# Shaping a minibinder against a DUF4351 domain

The target is a DUF4351 domain-containing protein from an unclassified Okeania.

Target sequence: MSPEELEIVENRGIAMQDERGRIAYAEEQGEARGEAKGRLNQAIALVKLLIIQRFGEVSEDISSQIEGLPLADVEDLVKAFLSFNSLQDLESWLQERLI

Starting minibinder: DEEEEPEKEIEELVKEFIFAIEQFRGFLRDDADKDVEELEEFYDELKELEEKIFAFFAYYPDDDDYKGPEYLLFLLLDDLIERIDELIEKLKKQ

The predicted pose of the binder on its target:
């Protein structure tokens, strides 16, 4: 099989994978991402529960900022949580992450 | 019903955890009377809470490959236990 024939077969397989295999590939990637996203969603929910129980309800803006954090930043927020004295400390912490 | 809804059990654990944080902050007030026996009893309560979280999540602190969201509670609790232990040591050295 020539290199050109192999390249054509690979490109055709990729195109068909984009139609039929999109669901199968998305399911495989979705399971890995779903597990990772599930852990992130649980971490975010836990952090929001901690914040609400300690400081009360937060604005939708603050809630959206927390929901947008990657897992590493959620972990950093938890490590900083005991040092917060008010919601302003949380807001300042979040602003530093946006910049 | 209650045992099949782990989200409600997590909320109860978090409520206990926040209560423990507020107790800790009460001990840090400048005008608070600090009694070593109360702090040691609180330390024991934190260790009991740690056991509850461990039993609920089957968490193994030495297993770095198994990190779920319950790991965040252990991070907070470990920091809180360390701070209480430091406060107890300071008071015993007075």
């Amino acid at each position: 099989m020539s290199p050109e024939e192999l390249e054509i077969v690979e490109n055709r397989g990729i195109a068909m994978q984009d139609e039929r295999g999109r669901i199968a590939y998305a399911e495989e990637q979705g399971e890995a991402r779903g597990e990772a996203k599930g852990r992130l969603n649980q971490a975010i929910a836990l952090v929001k529960l901690l914040i609400i129980q300690r400081f009360g309800e937060v604005s939708e803006d603050i809630s959206s900022q927390i929901e947008g954090l990657p897992l590493a930043d959620v972990e950093d927020l938890v490590k900083a949580f005991l040092s917060f004295n008010s919601l302003q400390d949380l807001e300042s912490w979040l602003q530093e992450r946006l910049i | 019903d209650e045992e099949e809804e782990p989200e409600k059990e997590i909320e109860e654990l978090v409520k206990e955890f926040i209560f423990a944080i507020e107790q800790f902050r009460g001990f840090l007030r400048d005008d608070a009377d600090k009694d070593v026996e109360e702090l040691e009893e609180f330390y024991d309560e934190l260790k009991e809470l740690e056991e509850k979280i461990f039993a609920f999540f089957a968490y193994y602190p030495d297993d770095d490959d198994y990190k779920g969201p319950e790991y965040l509670l252990f991070l907070l609790l470990d920091d809180l236990i360390e701070r209480i232990d430091e406060l107890i040591e300071k008071l015993k050295k007075q």

Every structure and outcome here comes from computational prediction, with no measurement of binding.

## Contacts around the target's Leu82

The first design combines P6I and D79E, and the predicted effect is positive. Binder position 6 makes no lasting target contact before or after, while Glu79, like the shorter aspartate, rests against the target's Leu82. The binder shifts, bringing its Leu75 against target Glu75 and letting its Arg83 hydrogen-bond to target Ser83. Neither mutation can be credited alone. Both enter the template, the best design so far, on which the next is built.

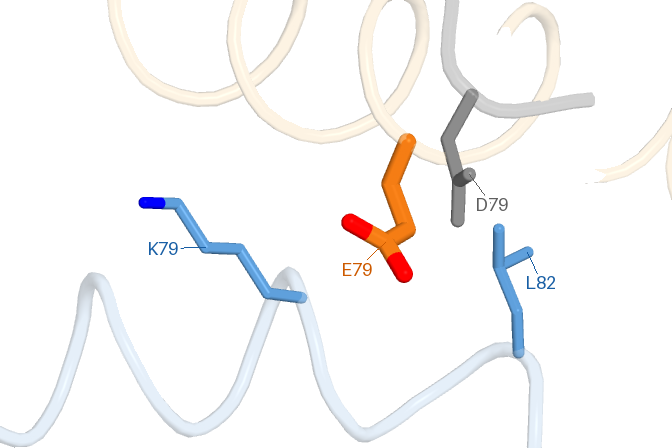
D79E beside target Lys79 and Leu82, with the old side chain in gray, the new one in orange and target residues in blue. These views use one predicted model apiece and draw its polar contacts as dashes; the discussion ignores those that don't recur across predictions.

R25D with L72R gives a poorer predicted binder, and the template stands. In the template, Arg25 on the first helix hydrogen-bonds to target Asn85, and Leu72 on the third lies against target Ala43, Leu46 and Glu75. The variant has no reliably modelled arrangement, but burying arginine's charge in a largely nonpolar site is a plausible cost.

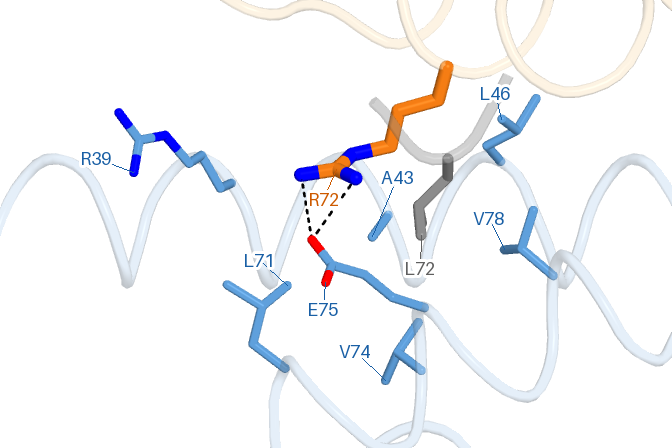
L72R among target Ala43, Leu46, Glu75 and Val78.

R83M alone is predicted to be damaging and is dropped. The binder's Arg83 touches target Leu82 and hydrogen-bonds to Ser83. Methionine cannot donate that bond, which may matter, although its placement is too uncertain to tell.

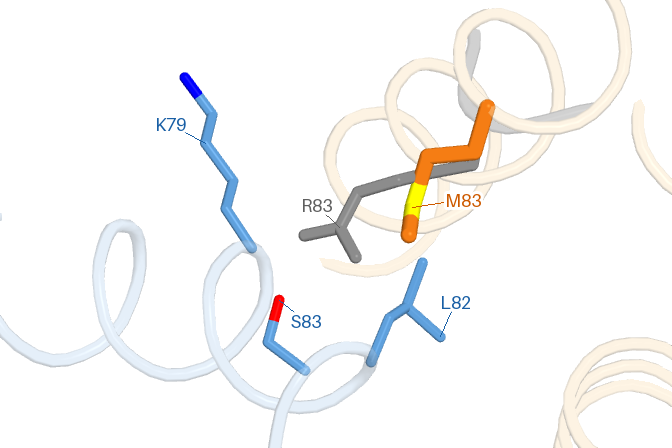
R83M overlaid on the template's pose, near target Lys79, Leu82 and Ser83.

Together, I10V, R25S and E79Y have a strongly negative predicted effect, and none is kept. Binder Ile10 has no persistent contact here, whereas Arg25 reaches target Arg54 and Asn85, and Glu79 meets target Leu82. With no dependable model of the new complex, the cause stays open.

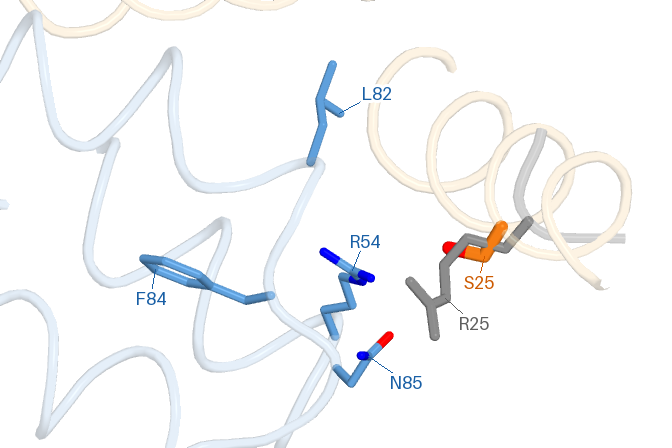
R25S overlaid on the template's pose, near target Arg54, Leu82 and Asn85.

## A binder loop and the helical interface

K34Y yields a better predicted binder and becomes the template. Neither lysine nor tyrosine at this binder loop position holds a target contact. The pose moves and binder Leu76 loses touch with target Leu50, so the contacts do not explain the gain.

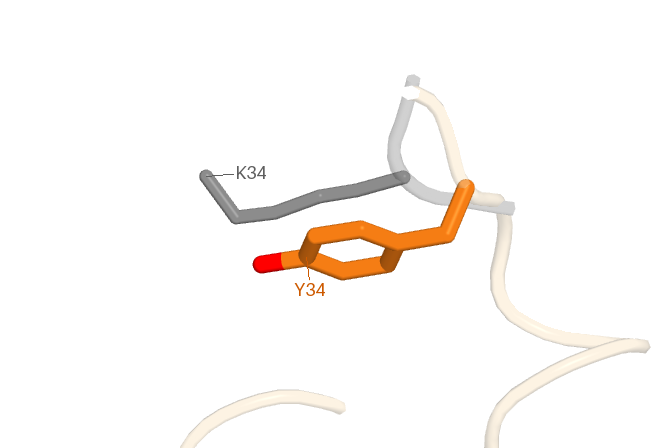
K34Y with the old binder overlaid on the new pose and no target residue close enough to draw.

I18V is predicted to be advantageous and is carried forward. On the binder's first helix, Ile18 touches target Leu50, Gln53, Arg54 and Phe81. In the shifted pose, Val18 keeps only Gln53 and Arg54, and binder Glu11 leaves target Leu49. Valine is still branched and nonpolar but one carbon smaller, so it may let the helices settle more comfortably.

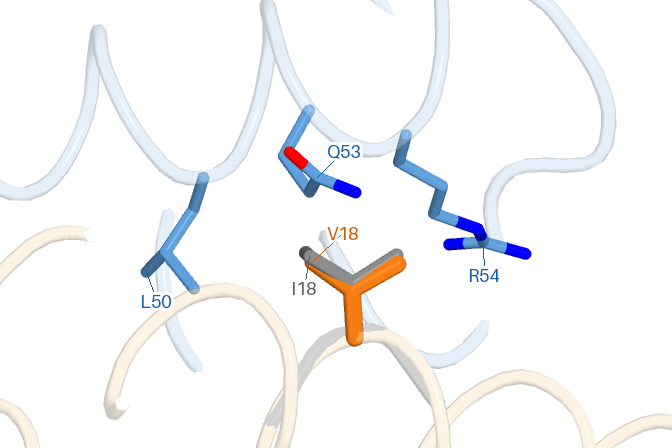
I18V beside target Leu50, Gln53 and Arg54, with the old binder overlaid on the new pose.

The combination of L72R, L76M and R83Y is predicted to be severely damaging and is discarded. All three sit on the binder's third helix, where the leucines cover target Ala43, Leu46, Leu50, Val78 and Leu82, and Arg83 bonds to target Ser83. No trustworthy pose emerges. Arg72 is again suspect, though it is never tested alone.

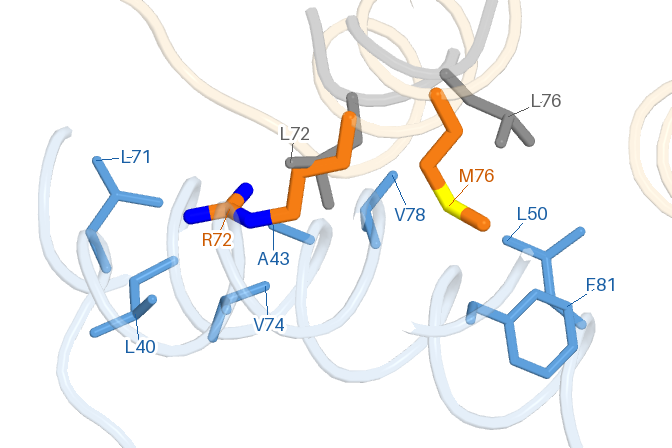
L72R and L76M overlaid on the template's pose, near target Ala43, Leu50, Val78 and Phe81.

R83M returns on the updated template, and its predicted effect is negative, so arginine stays. This time the binder can be placed: it shifts, and Met83 retains neither the contact with target Leu82 nor the bond to Ser83. A long polar side chain seems better suited to this edge.

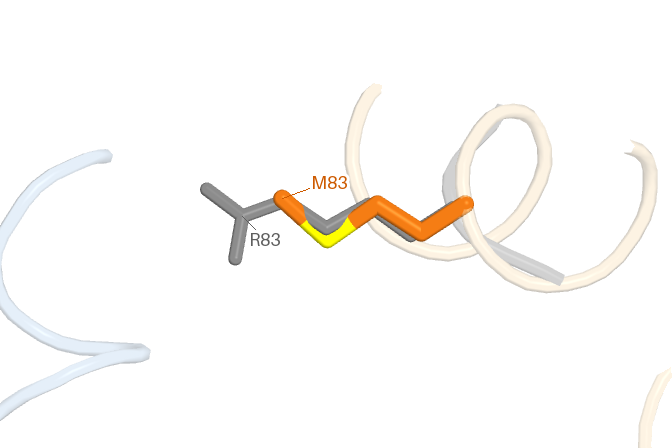
R83M with the old binder overlaid on the new pose and no target residue within drawing range.

## The loop before the binder's third helix, and its surroundings

E50W, Y66H and L80R together make a much poorer predicted binder, leaving the template unchanged. Beforehand, binder Glu50 on the second helix touches target Met1, loop residue Tyr66 grazes target Arg39, and Leu80 rests on target Leu82. Replacing a nonpolar contact with a charge could hurt, but the variant's pose is too uncertain to assign blame.

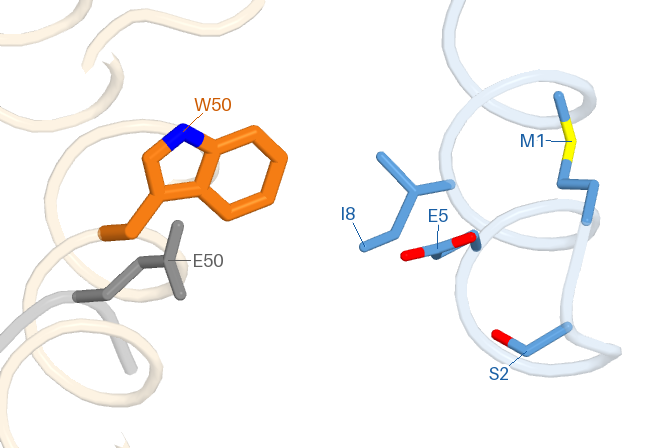
E50W near target Met1, Ser2, Glu5 and Ile8.

For Y66L with L72I, the predicted effect is strongly positive, and both join the template. Where Tyr66 only brushed target Arg39, Leu66 lies against target Glu35 and Ala36 and forms a backbone hydrogen bond with Arg39. Binder Ile72 keeps target Ala43, Leu46 and Val78 but trades charged Glu75 for nonpolar Val47, a likely better match.

As the pose adjusts, binder Ile10 reaches target Leu46, binder Leu75 meets target Val78, and binder Glu70 forms a salt bridge with target Arg39. This design alone cannot divide the credit.

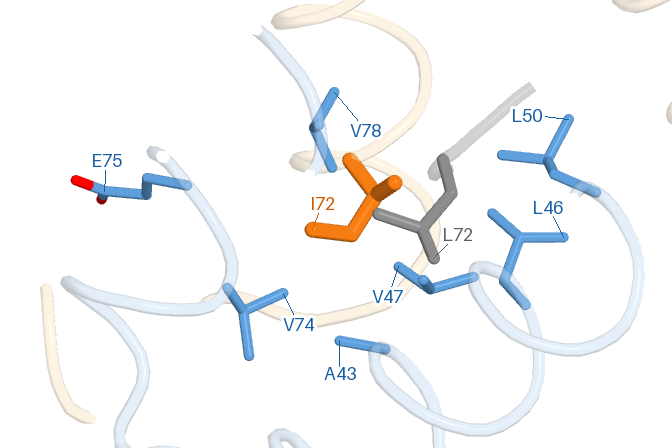
L72I among target Ala43, Leu46, Val47 and Val78.

## The first helix and neighbouring positions

R25N is predicted to be tolerated, with no real gain, so the template keeps arginine. Binder Asn25 preserves the hydrogen bond to the backbone of target Leu82 and removes a positive charge near target Arg54. However, the bond to target Asn85 disappears, as does binder Glu22's salt bridge with Arg54. Relief of repulsion may roughly offset these losses.

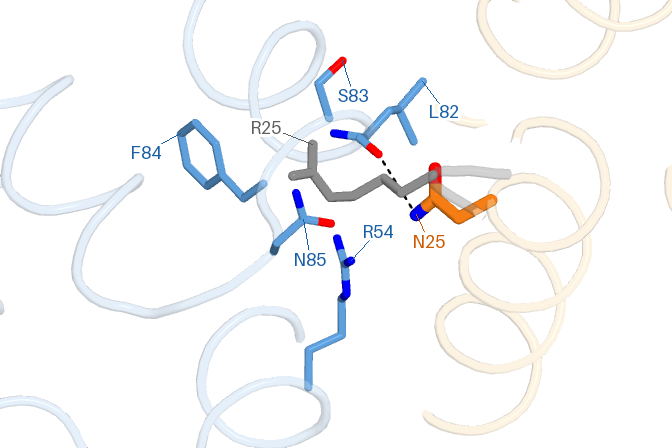
R25N near target Arg54, Leu82 and Asn85.

A20K has a negative predicted effect and is not retained. Binder position 20 has no stable target contact with either side chain. Elsewhere, binder Arg83 gains hydrogen bonds to target Ser83 and the Lys79 backbone, while binder Ile10 leaves target Leu46. The effect appears indirect, and extra hydrogen bonds do not guarantee improvement.

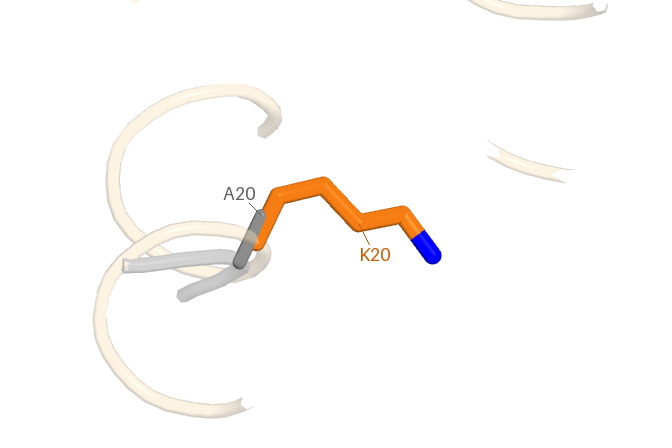
A20K, with no target residue near enough to show.

Pairing F56M with K67L produces a poorer predicted binder, which is set aside. Binder Phe56, on the second helix, touches target Arg22, but Met56 does not. In the loop, Lys67 skims target Arg39, Leu40 and Leu71, whereas Leu67 settles on Leu71 alone. The pose shifts and binder Ile10 again loses target Leu46, so the losses may outweigh the firmer nonpolar contact.

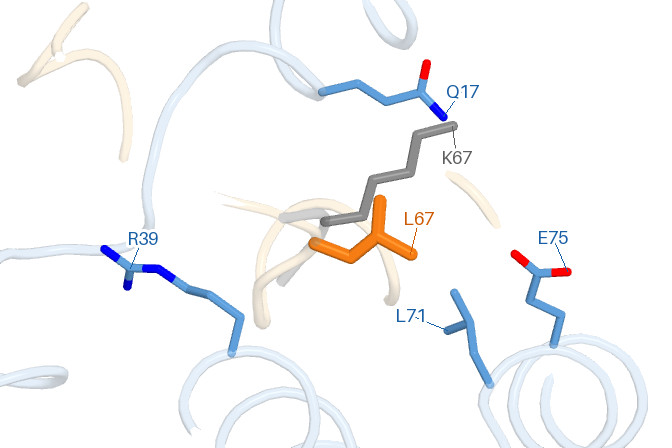
K67L near target Arg39, Leu71 and Glu75, with the old binder overlaid on the new pose.

## Contacts around the target's Leu46 and Glu75

The reversion I72L is predicted to be highly damaging, so isoleucine remains. Binder Leu72 gives up target Val47 and returns to Glu75. The binder moves, its Ile10 and Pro69 leave target Leu46, and its Leu66 loses the backbone bond to target Arg39. This isolates position 72. Since the two residues are isomers, shape is the likely cause: branching near the backbone seems to seat the helix so that the other contacts can form.

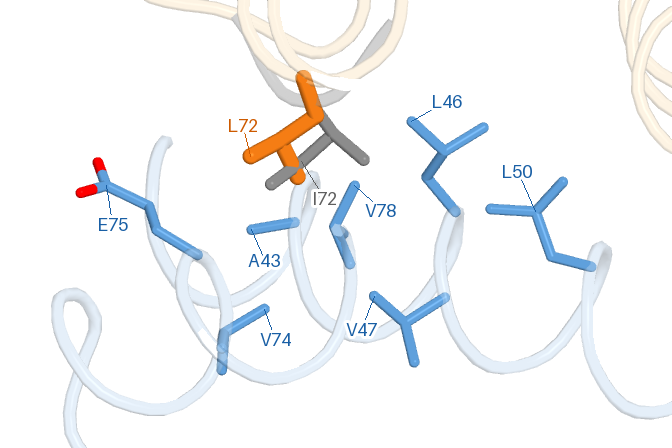
I72L among target Ala43, Leu46, Val47 and Glu75.

I6T with F17L also has a large negative predicted effect and is rejected. On the binder's first helix, position 6 has no lasting contact either way, and Leu17 loses phenylalanine's light touch on target Leu50. In the altered pose, binder Leu76 gains target Phe81, but binder Ile10 and Pro69 leave target Leu46, and the salt bridge from binder Glu70 to target Arg39 breaks. One or both original residues may support the interface indirectly.

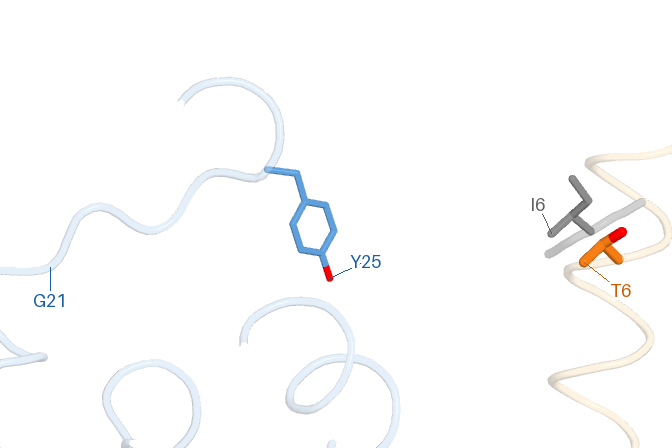
I6T near target Gly21 and Tyr25.

D1S, R29N and Y71H are jointly predicted to be advantageous, and all enter the template. Binder loop positions 1 and 29 make no consistent target contact before or after. On the third helix, His71 keeps tyrosine's packing and hydrogen bond with target Glu75 but no longer touches target Leu71. A smaller polar ring may suffice here, though the contacts do not identify the source of the gain.

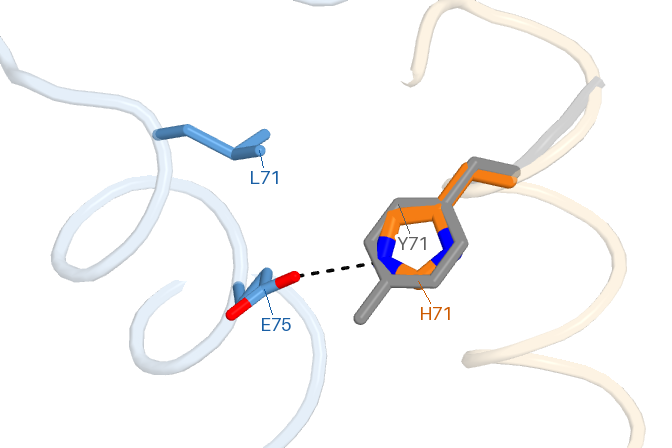
Y71H beside target Leu71 and Glu75.

R25N, F74L and R83M together give a poorer predicted binder and are not adopted. Binder Asn25 keeps the bond to target Leu82's backbone but not to Asn85. Position 74 remains without steady contact, and Met83 grazes only target Leu82, where arginine also brushed Lys79 and Ser83.

Binder Asn29 picks up target Asn85, and binder Asp64 and Lys67 engage target Arg39. Meanwhile, binder Ile10, Glu22 and Tyr59 lose target Leu46, Arg54 and Glu35, respectively. Earlier single mutations make R83M a likelier cause than R25N, but F74L is untested alone.

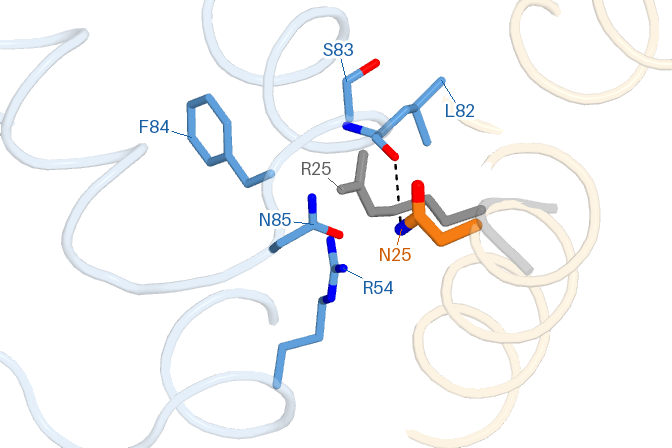
R25N near target Arg54, Leu82 and Asn85, with the old binder overlaid on the new pose.

## What the target asks of a binder

The best design carries D1S, P6I, I18V, R29N, K34Y, Y66L, Y71H, L72I and D79E. It is a far better predicted binder than the start, with a confidently modelled interface.

Its sequence: SEEEEIEKEIEELVKEFVFAIEQFRGFLNDDADYDVEELEEFYDELKELEEKIFAFFAYYPDDDDLKGPEHILFLLLDELIERIDELIEKLKKQ

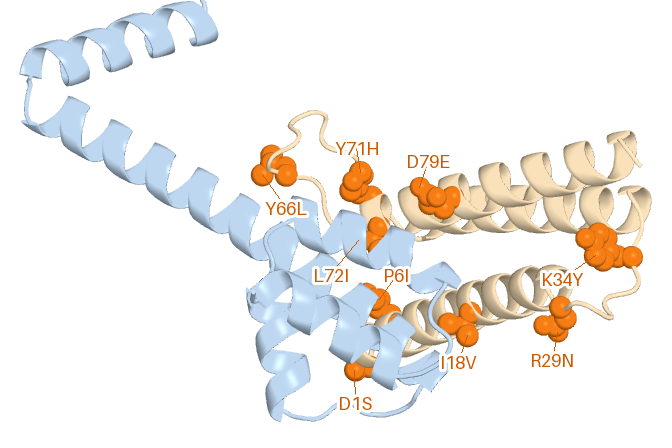
The final complex, with the target pale blue, the binder pale orange and side chains that differ from the start as orange spheres.

The predictions favor nonpolar cover for the target's Ala43, Leu46, Val47, Leu49, Leu50, Val78, Phe81 and Leu82. Binder Ile10, Val14, Val18 and Ile21 supply it from the first helix, and Pro69, Ile72, Leu73, Leu75, Leu76 and Leu80 from the third. Shape matters, with isoleucine strongly preferred to leucine at 72 and valine preferred to isoleucine at 18.

Around this core, the favored design pairs binder Glu22 and Glu70 with target Arg54 and Arg39. Binder Tyr59 and His71 hydrogen-bond to target Glu35 and Glu75, while binder Leu66 holds the loop against the target's helix. Binder position 25 accepts arginine or asparagine, both of which bond to target Leu82's backbone.

The predictions argue against methionine at binder position 83, lysine at 20 and, less certainly, arginine at 72. They also discourage changes that pull binder Ile10 off target Leu46, a loss shared by several poorer designs.